# Replacements in an antibody Fv against a Holdemanella rubredoxin-like domain-containing protein

The binder covers two neighboring surfaces of its target, a rubredoxin-like domain-containing protein from Holdemanella. One is a loop presenting proline, asparagine and threonine. The other is a set of strands where alanine, leucine and methionine lie among charged residues. All structures and binding outcomes described here are computed, and none has been measured.

Target sequence: MTAEEMFIKLGFTKKITPNTLIMYGCVNTTASRDIAFDKVSRRIAVKDVLGNKLTTEAISVNELMAIIQQCIELGWLEEETCTNESEYDSTEEFRCSNCGFTLVEHKEYAVGEDDGEEYYFNFKPKYCPNCGSKIID

Starting Fv: VH: DVQLQESGPSLVKPSQTLSLTCSVTGDSGGFQYWSWIRKFPGNRLEYMGFVSIFDTTYYNPSLKSRISITRDTSKNQYYLDLNSVTTEDTATYYCANNFLDYWGQGTLVTVSA VL: DIVLTQSPATLSVTPGNSVSLSCRASQSVDFYLHWYQQKSHESPRLLIKYVNELHSGIPSRFSGSGSGTDFTLSINSVETEDFGMYFCQQDNELPFTFGGGTKLEIK

The predicted pose of the binder on its target:
Amino acid sequence: MTAEEMFIKLGFTKKITPNTLIMYGCVNTTASRDIAFDKVSRRIAVKDVLGNKLTTEAISVNELMAIIQQCIELGWLEEETCTNESEYDSTEEFRCSNCGFTLVEHKEYAVGEDDGEEYYFNFKPKYCPNCGSKIID
Amino acid sequence: DVQLQESGPSLVKPSQTLSLTCSVTGDSGGFQYWSWIRKFPGNRLEYMGFVSIFDTTYYNPSLKSRISITRDTSKNQYYLDLNSVTTEDTATYYCANNFLDYWGQGTLVTVSA
Amino acid sequence: DIVLTQSPATLSVTPGNSVSLSCRASQSVDFYLHWYQQKSHESPRLLIKYVNELHSGIPSRFSGSGSGTDFTLSINSVETEDFGMYFCQQDNELPFTFGGGTKLEIK
């Protein structure tokens, strides 16, 4: 199902806009709601108006699914990647090459159920906790 | 219906900053960005740039960072600043909405010593 | 930048006759091509949007056609209020650009 079909099913119509913008609108006698995809900034805007006042309302789960589909069709949901640029060996510190976030080694503590010995093991994230980029080797 | 009106000086000296205001009234009904366009003597139109209600901006590279478009949401006003003007910047300046179907009346700005 | 070339530069016509105005783009603008009328001392007025869609309040004697790089504005049975400048405009890519215009004048 295309993003346009999803928005139509939710009661929106696609507005005719410059090629720099994709916009879906829904209006009644007292309220309007626009969802815009700004290709210049790669930003999504929601504008609600009740009477003559600008308001802000929550995005429904169904609206979010349509927004995600539109982002897929625009190529905006490509997975970002980063590398560990720490000055130390990778097991002790992570420093995100994309956003600069630093995560210092966190050793998990466990006691062996079979022998009672203490075990320590390194935590190694798959994604940067700050920007969400996938960590690649 | 949206109504737009340009205001500002009609005469500016070379090397000064040209500053114009676009005042907007009426129901916009949604996401809008407000454009500035100018018309030179001889009927050549140039799209200058825009600003949106979310501060997204675009500036025509031909203006080489001499341009700034800003807004004041409390007054529903949009501003054009064009720095370091020359006589080649003499034109009628218009503001318009994002679909270019609502235009202000235009204001002639002459750049002369 | 996308260059829009309008021809002829001036078109003289007797009221009641029909005319066609040409706009050619230096590269495809898809359907992002619009037509404006501007009379002396007035702001531009949108006539046709997206090649062939008549804007609200515009008389049906105006029509548009074309695709890609070649576009035409047609005025069937020109009336005296139709004299003035006509511009094409593209919003396919930034910067948006305008044609050089065609002056429609009384013969």

Numbering runs sequentially along each chain, without an antibody numbering scheme. In the starting model, VL surrounds the target loop from I16 to T20, while VH reaches across the strands. Each step modifies the working design, meaning the best one so far, which is initially the starting Fv.

## Step 1: VL Y32Q/D91V

VL Y32Q/D91V gives a large predicted loss. In the working design, VL Y32 in CDR-L1 and VL D91 in CDR-L3 both rest against target P18 and hydrogen-bond to target N19, D91 through its backbone. The variant has no reliable pose. Glutamine can hydrogen-bond but has no ring to lay against proline, a possible cause that this pair does not isolate.

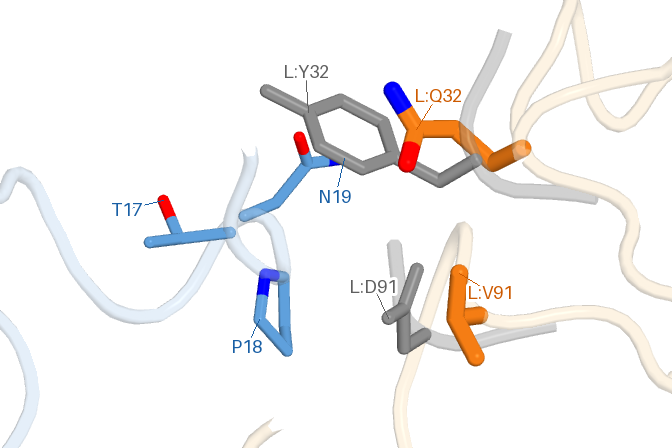
VL Y32Q/D91V beside target T17, P18 and N19, with old side chains gray, new ones orange and target residues blue. Throughout, dashed lines are the polar contacts of just the one model drawn; the text goes by what most predictions agree on, which may be fewer bonds.

## Step 2: VH D27T/G29L

With VH D27T/G29L, predicted binding is essentially unchanged, and the pair is not kept. In CDR-H1, the new threonine grazes target K47, while the leucine gives up glycine's faint contacts with target K15 and D34. VH F31 gains target D34, V46 and K47, but VH F99 loses target P18, so the shifts may cancel.

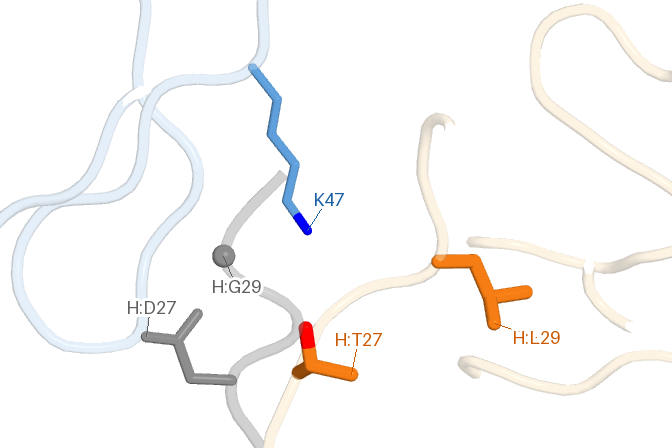
VH D27T/G29L near target K47, with the old binder laid onto the new pose.

## Step 3: VL Y32Q/L94Y

VL Y32Q/L94Y underperforms badly in silico and cannot be placed with confidence. The ring covering target P18 and N19 is removed again, and a bulkier residue replaces the CDR-L3 leucine that meets target T20. Lost contact and crowding are both plausible.

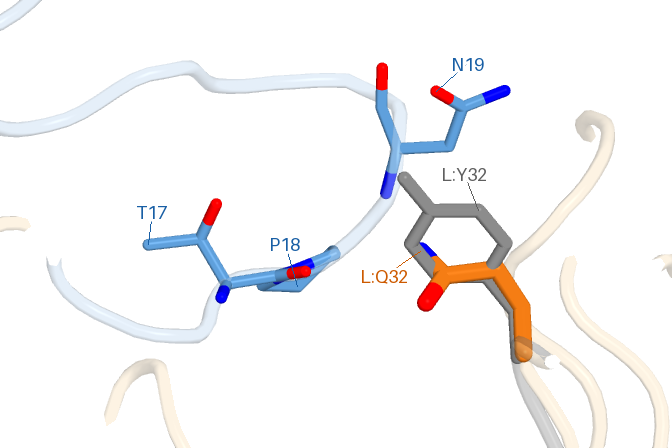
VL Y32Q with target T17, P18 and N19, the variant laid onto the earlier pose.

## Step 4: VL Y32L/E53Q

A large predicted loss follows VL Y32L/E53Q, leaving no dependable pose. VL E53 in CDR-L2 only brushes target I16, so suspicion falls mainly on VL position 32. Leucine there is hydrophobic, but offers neither a flat face for target P18 nor a polar side chain for target N19.

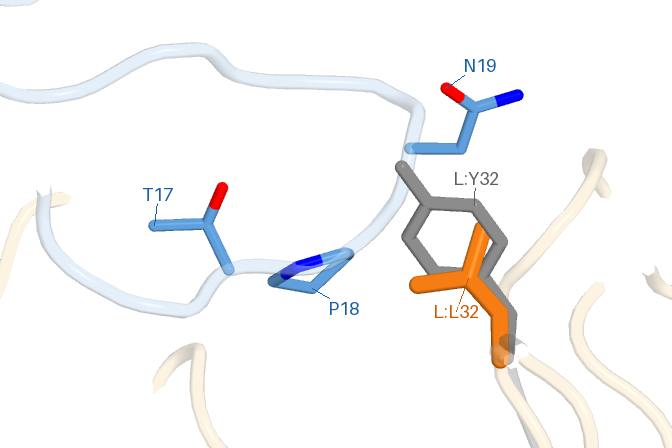
VL Y32L overlaid on the earlier pose, beside target T17, P18 and N19.

## Step 5: VH F31L and VL D91I

VH F31L with VL D91I performs about level with the working design in silico and is set aside. VH F31 lies over target L21, M23, A36 and A45, whereas leucine merely skims target K47. VL I91 preserves the contact with target P18 and the backbone bond to target N19, which needs no aspartate side chain. The contacts do not explain why losing the VH packing costs so little.

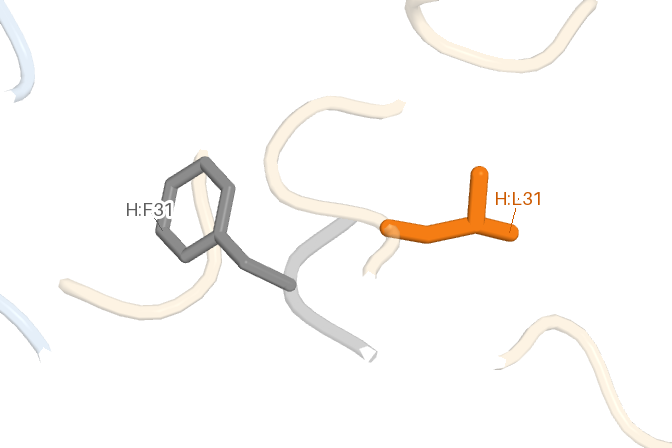
VH F31L, with the old binder laid onto the new pose and no target residue close enough to draw.

## Step 6: VH F50M/F54A

VH F50M/F54A underperforms by a wide margin in silico. These CDR-H2 rings contact target V40 and A45, respectively, and without them the pose is uncertain. Methionine is more flexible and alanine much smaller, so reduced hydrophobic coverage is a likely cause, though neither replacement is tested alone.

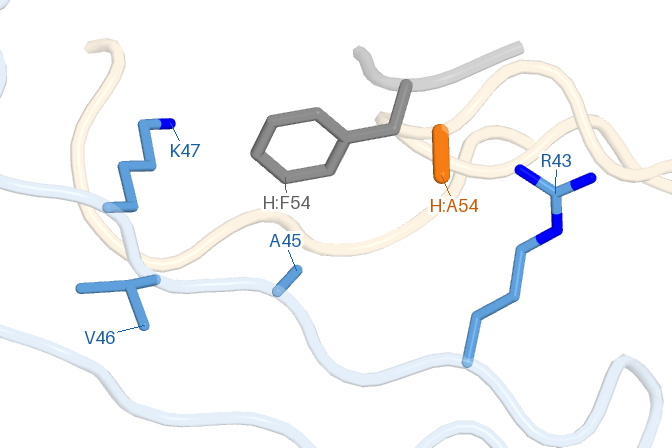
VH F54A with target R43, A45, V46 and K47.

## Step 7: VH F31L and VL Y32G

Combining VH F31L with VL Y32G produces a steep predicted loss and no trustworthy pose. Glycine removes the whole side chain that meets target P18 and N19. Since VH F31L is tolerated in step 5, albeit with another partner, the VL replacement is the likelier cause.

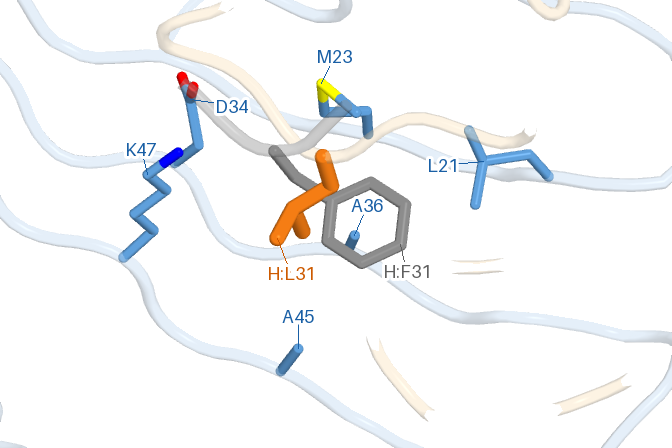
VH F31L with target L21, M23, D34, A36, A45 and K47.

## Step 8: VH T56F and VL L94G

VH T56F with VL L94G underperforms in silico. A large ring replaces the small polar CDR-H2 residue beside target S41, while glycine removes the VL side chain touching target T20. Either could disturb the fit, and the variant's placement is too uncertain to tell which.

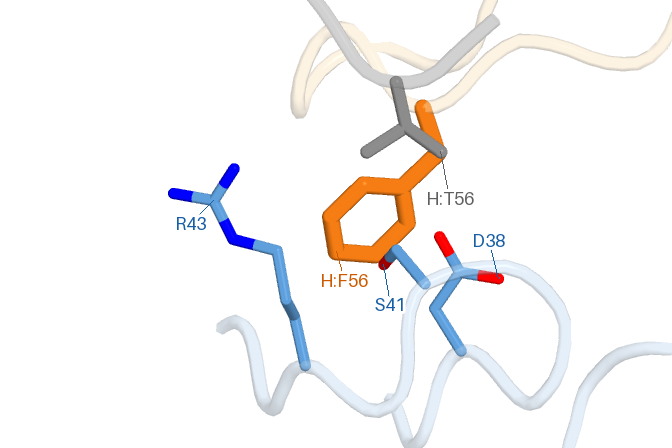
VH T56F laid onto the earlier pose, near target D38, S41 and R43.

## Step 9: VH T57P

VH T57P makes no appreciable difference to predicted binding and is not adopted. Neither threonine nor proline holds a steady target contact at this CDR-H2 position. Proline restricts the backbone, which this version of the binder apparently tolerates without benefit.

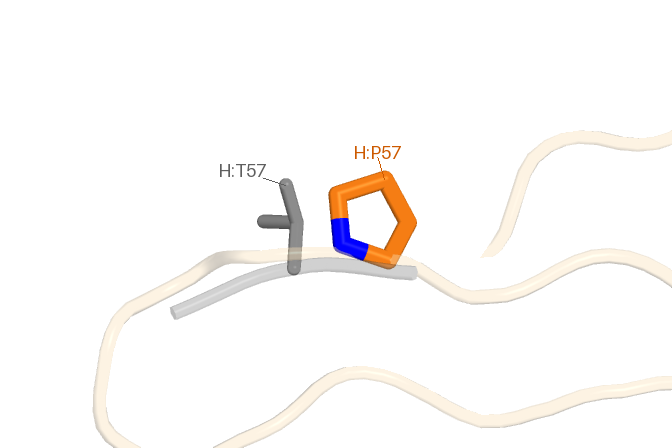
VH T57P, with no target residue near enough to draw.

## Step 10: VL Y32R/Y50F

For VL Y32R/Y50F, the predicted loss is large, and no clear pose emerges. VL Y50 in CDR-L2 lies against target I16 and T17 and hydrogen-bonds to the latter's backbone. Phenylalanine lacks the hydroxyl for such a bond, while arginine puts a flexible, charged chain where a ring meets target P18. Both may contribute.

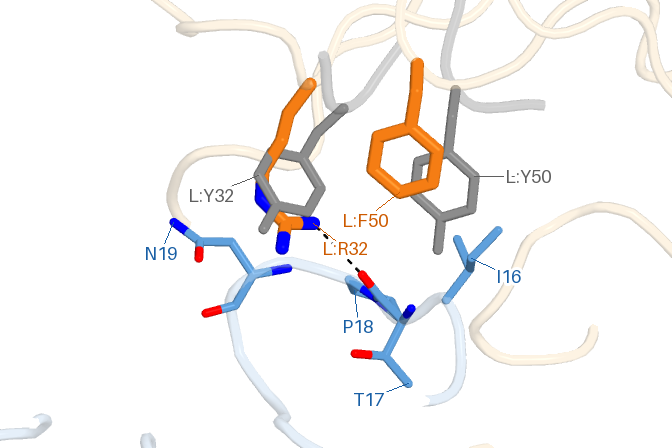
VL Y32R/Y50F with target I16, T17, P18 and N19.

## Step 11: VL F96L

VL F96L alone underperforms severely in silico. The CDR-L3 phenylalanine sits against target P18 and T20, and the leucine variant has no convincing placement. Hydrophobicity thus seems insufficient here, and the ring's reach or flat shape probably matters.

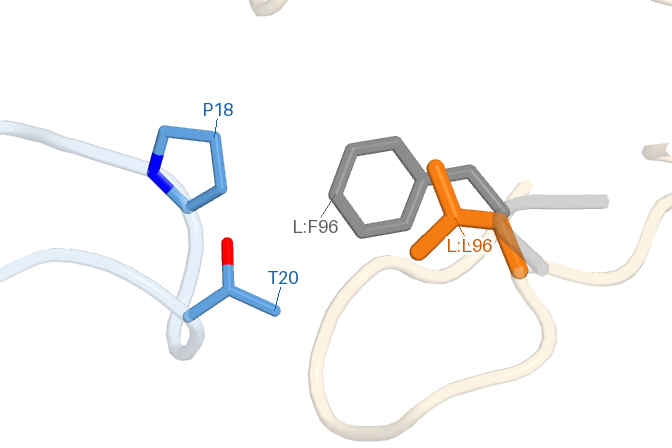
VL F96L beside target P18 and T20.

## Step 12: VL Y32I

The single replacement VL Y32I brings a large predicted loss, again without a reliable pose. Branched isoleucine probably cannot reproduce tyrosine's combination of a ring against target P18 and a hydrogen bond to target N19. This isolates the position, and the same reasoning fits the earlier glutamine, leucine, glycine and arginine variants.

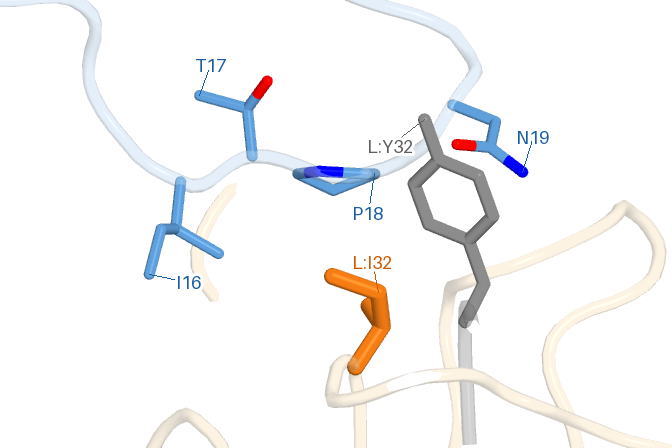
VL Y32I with target I16, T17, P18 and N19.

## Step 13: VL E53L/F96S

In silico, VL E53L/F96S greatly underperforms the working design, and its pose is unresolved. The glutamate has only a marginal contact with target I16, whereas small, polar serine replaces the ring against target P18 and T20. Step 11 suggests that losing this ring could be enough.

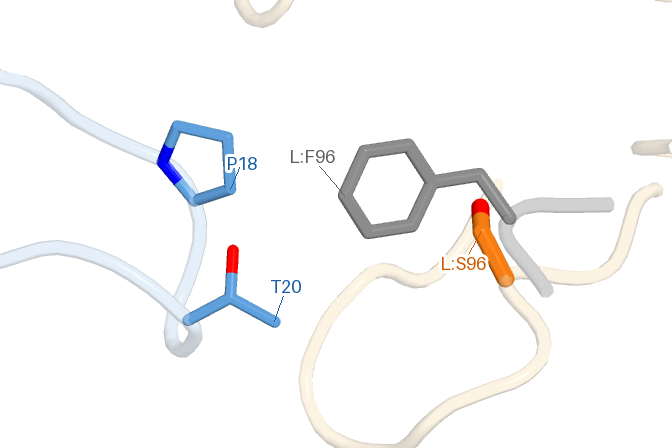
VL F96S beside target P18 and T20.

## Step 14: VH G29L and VL F96Q

Pairing VH G29L with VL F96Q leads to a heavy predicted loss, so the starting Fv remains the working design. The variant's contacts cannot be assigned. VH G29 only grazes target K15 and D34, and leucine is tolerated there in step 2. That points to glutamine as a poor substitute for the VL ring against target P18 and T20.

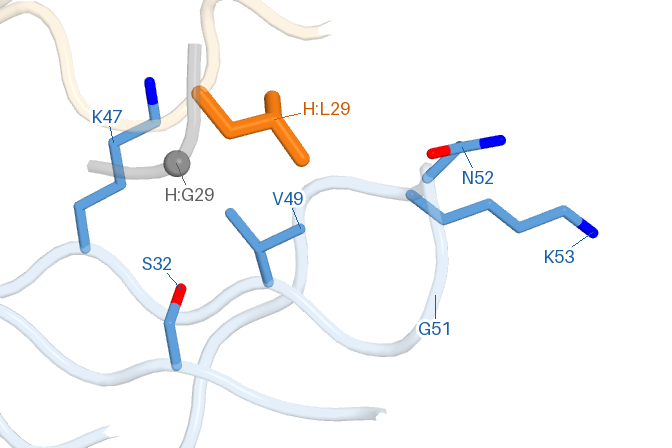
VH G29L laid onto the earlier pose, with nearby target residues including S32, K47 and V49.

## Step 15: VH G30I/Q32G

VH G30I/Q32G outperforms the starting Fv in silico and becomes the working design. In CDR-H1, position 30 loses its backbone hydrogen bond to target K47 and has no steady contact, while position 32, previously unengaged, now brushes target L21.

Between them, VH F31 gains contacts with target D34, V46 and K47, although VH F99 loses target M23. Moving a glycine along the loop may let the F31 ring settle differently. However, the same F31 contacts appear in step 2 without a gain, so they are an incomplete explanation, and neither replacement can be credited alone.

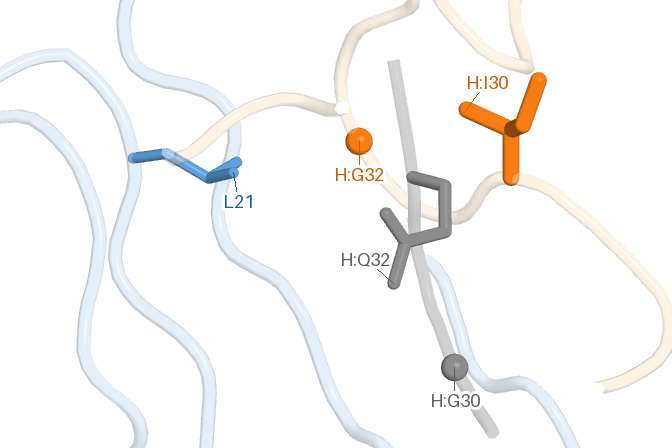
VH G30I/Q32G near target L21, with the old binder laid onto the new pose.

## Step 16: VH T57P

Added to VH G30I/Q32G, VH T57P yields a large predicted gain and is carried forward. Proline, like threonine, makes no steady target contact, and the changes lie elsewhere. VH I30 and I53 now press against target K47, whose long hydrocarbon stem suits nonpolar neighbors. VH Y33 gains target P18, giving up its packing against target T20 and its hydrogen bonds to that residue's backbone and to target D38.

Proline may hold CDR-H2 in a shape that complements the altered CDR-H1. The same replacement is neutral in step 9, so its predicted value depends on the surrounding sequence.

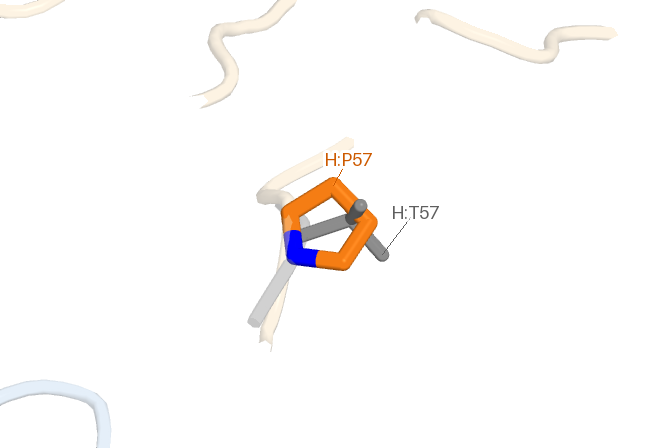
VH T57P, with no target residue within drawing range.

## Step 17: VH F54Y

VH F54Y results in a predicted loss and is dropped. In the working design, this CDR-H2 ring contacts target L21, A36, D38, R43 and A45. Tyrosine keeps the last three but loses the nonpolar L21 and A36. The contact of VH I53 with target K47 and the salt bridge from VH D55 to target R43 also disappear. The added hydroxyl may fit poorly in the hydrophobic patch, displacing the ring and its neighbors.

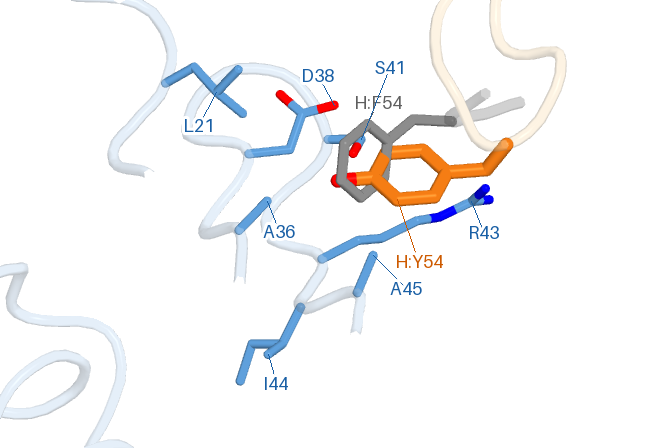
VH F54Y among target residues including L21, A36, D38, R43 and A45.

## The resulting design

The best design carries VH G30I/Q32G/T57P with VL unchanged. It far outperforms the start in silico, and its modelled interface is moderately confident.

Final Fv: VH: DVQLQESGPSLVKPSQTLSLTCSVTGDSGIFGYWSWIRKFPGNRLEYMGFVSIFDTPYYNPSLKSRISITRDTSKNQYYLDLNSVTTEDTATYYCANNFLDYWGQGTLVTVSA VL: DIVLTQSPATLSVTPGNSVSLSCRASQSVDFYLHWYQQKSHESPRLLIKYVNELHSGIPSRFSGSGSGTDFTLSINSVETEDFGMYFCQQDNELPFTFGGGTKLEIK

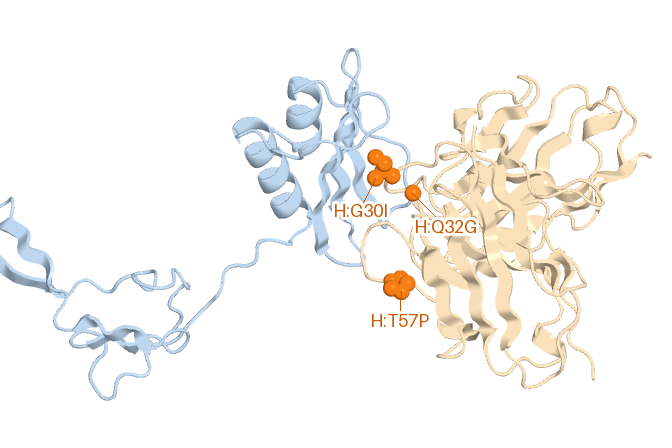
The whole final complex, with the target pale blue, the binder pale orange and side chains that differ from the start as orange spheres.

## What this target wants from a binder

At the target loop, the predictions favor aromatic side chains: tyrosine at VL 32 for target P18 and N19, and phenylalanine at VL 96 for target P18 and T20. Every variant that replaces either shows a large predicted loss, even with an aliphatic substitute. VL Y50, D91, N92 and L94 complete this surface, though their individual importance is not isolated, and VL 91 keeps its contacts as isoleucine.

On the strands, the models favor phenylalanine over tyrosine at VH 54, flanked by nonpolar VH I53 against target K47 and acidic VH D55 paired with target R43. VH F31 covers the adjoining patch, although leucine is tolerated there in one pairing. The predictions also favor VH I30 and G32 together with VH P57, probably for the loop shapes they allow. They argue against stripping rings from the target loop, adding polarity at VH 54, or dismissing a replacement because it is neutral in one background.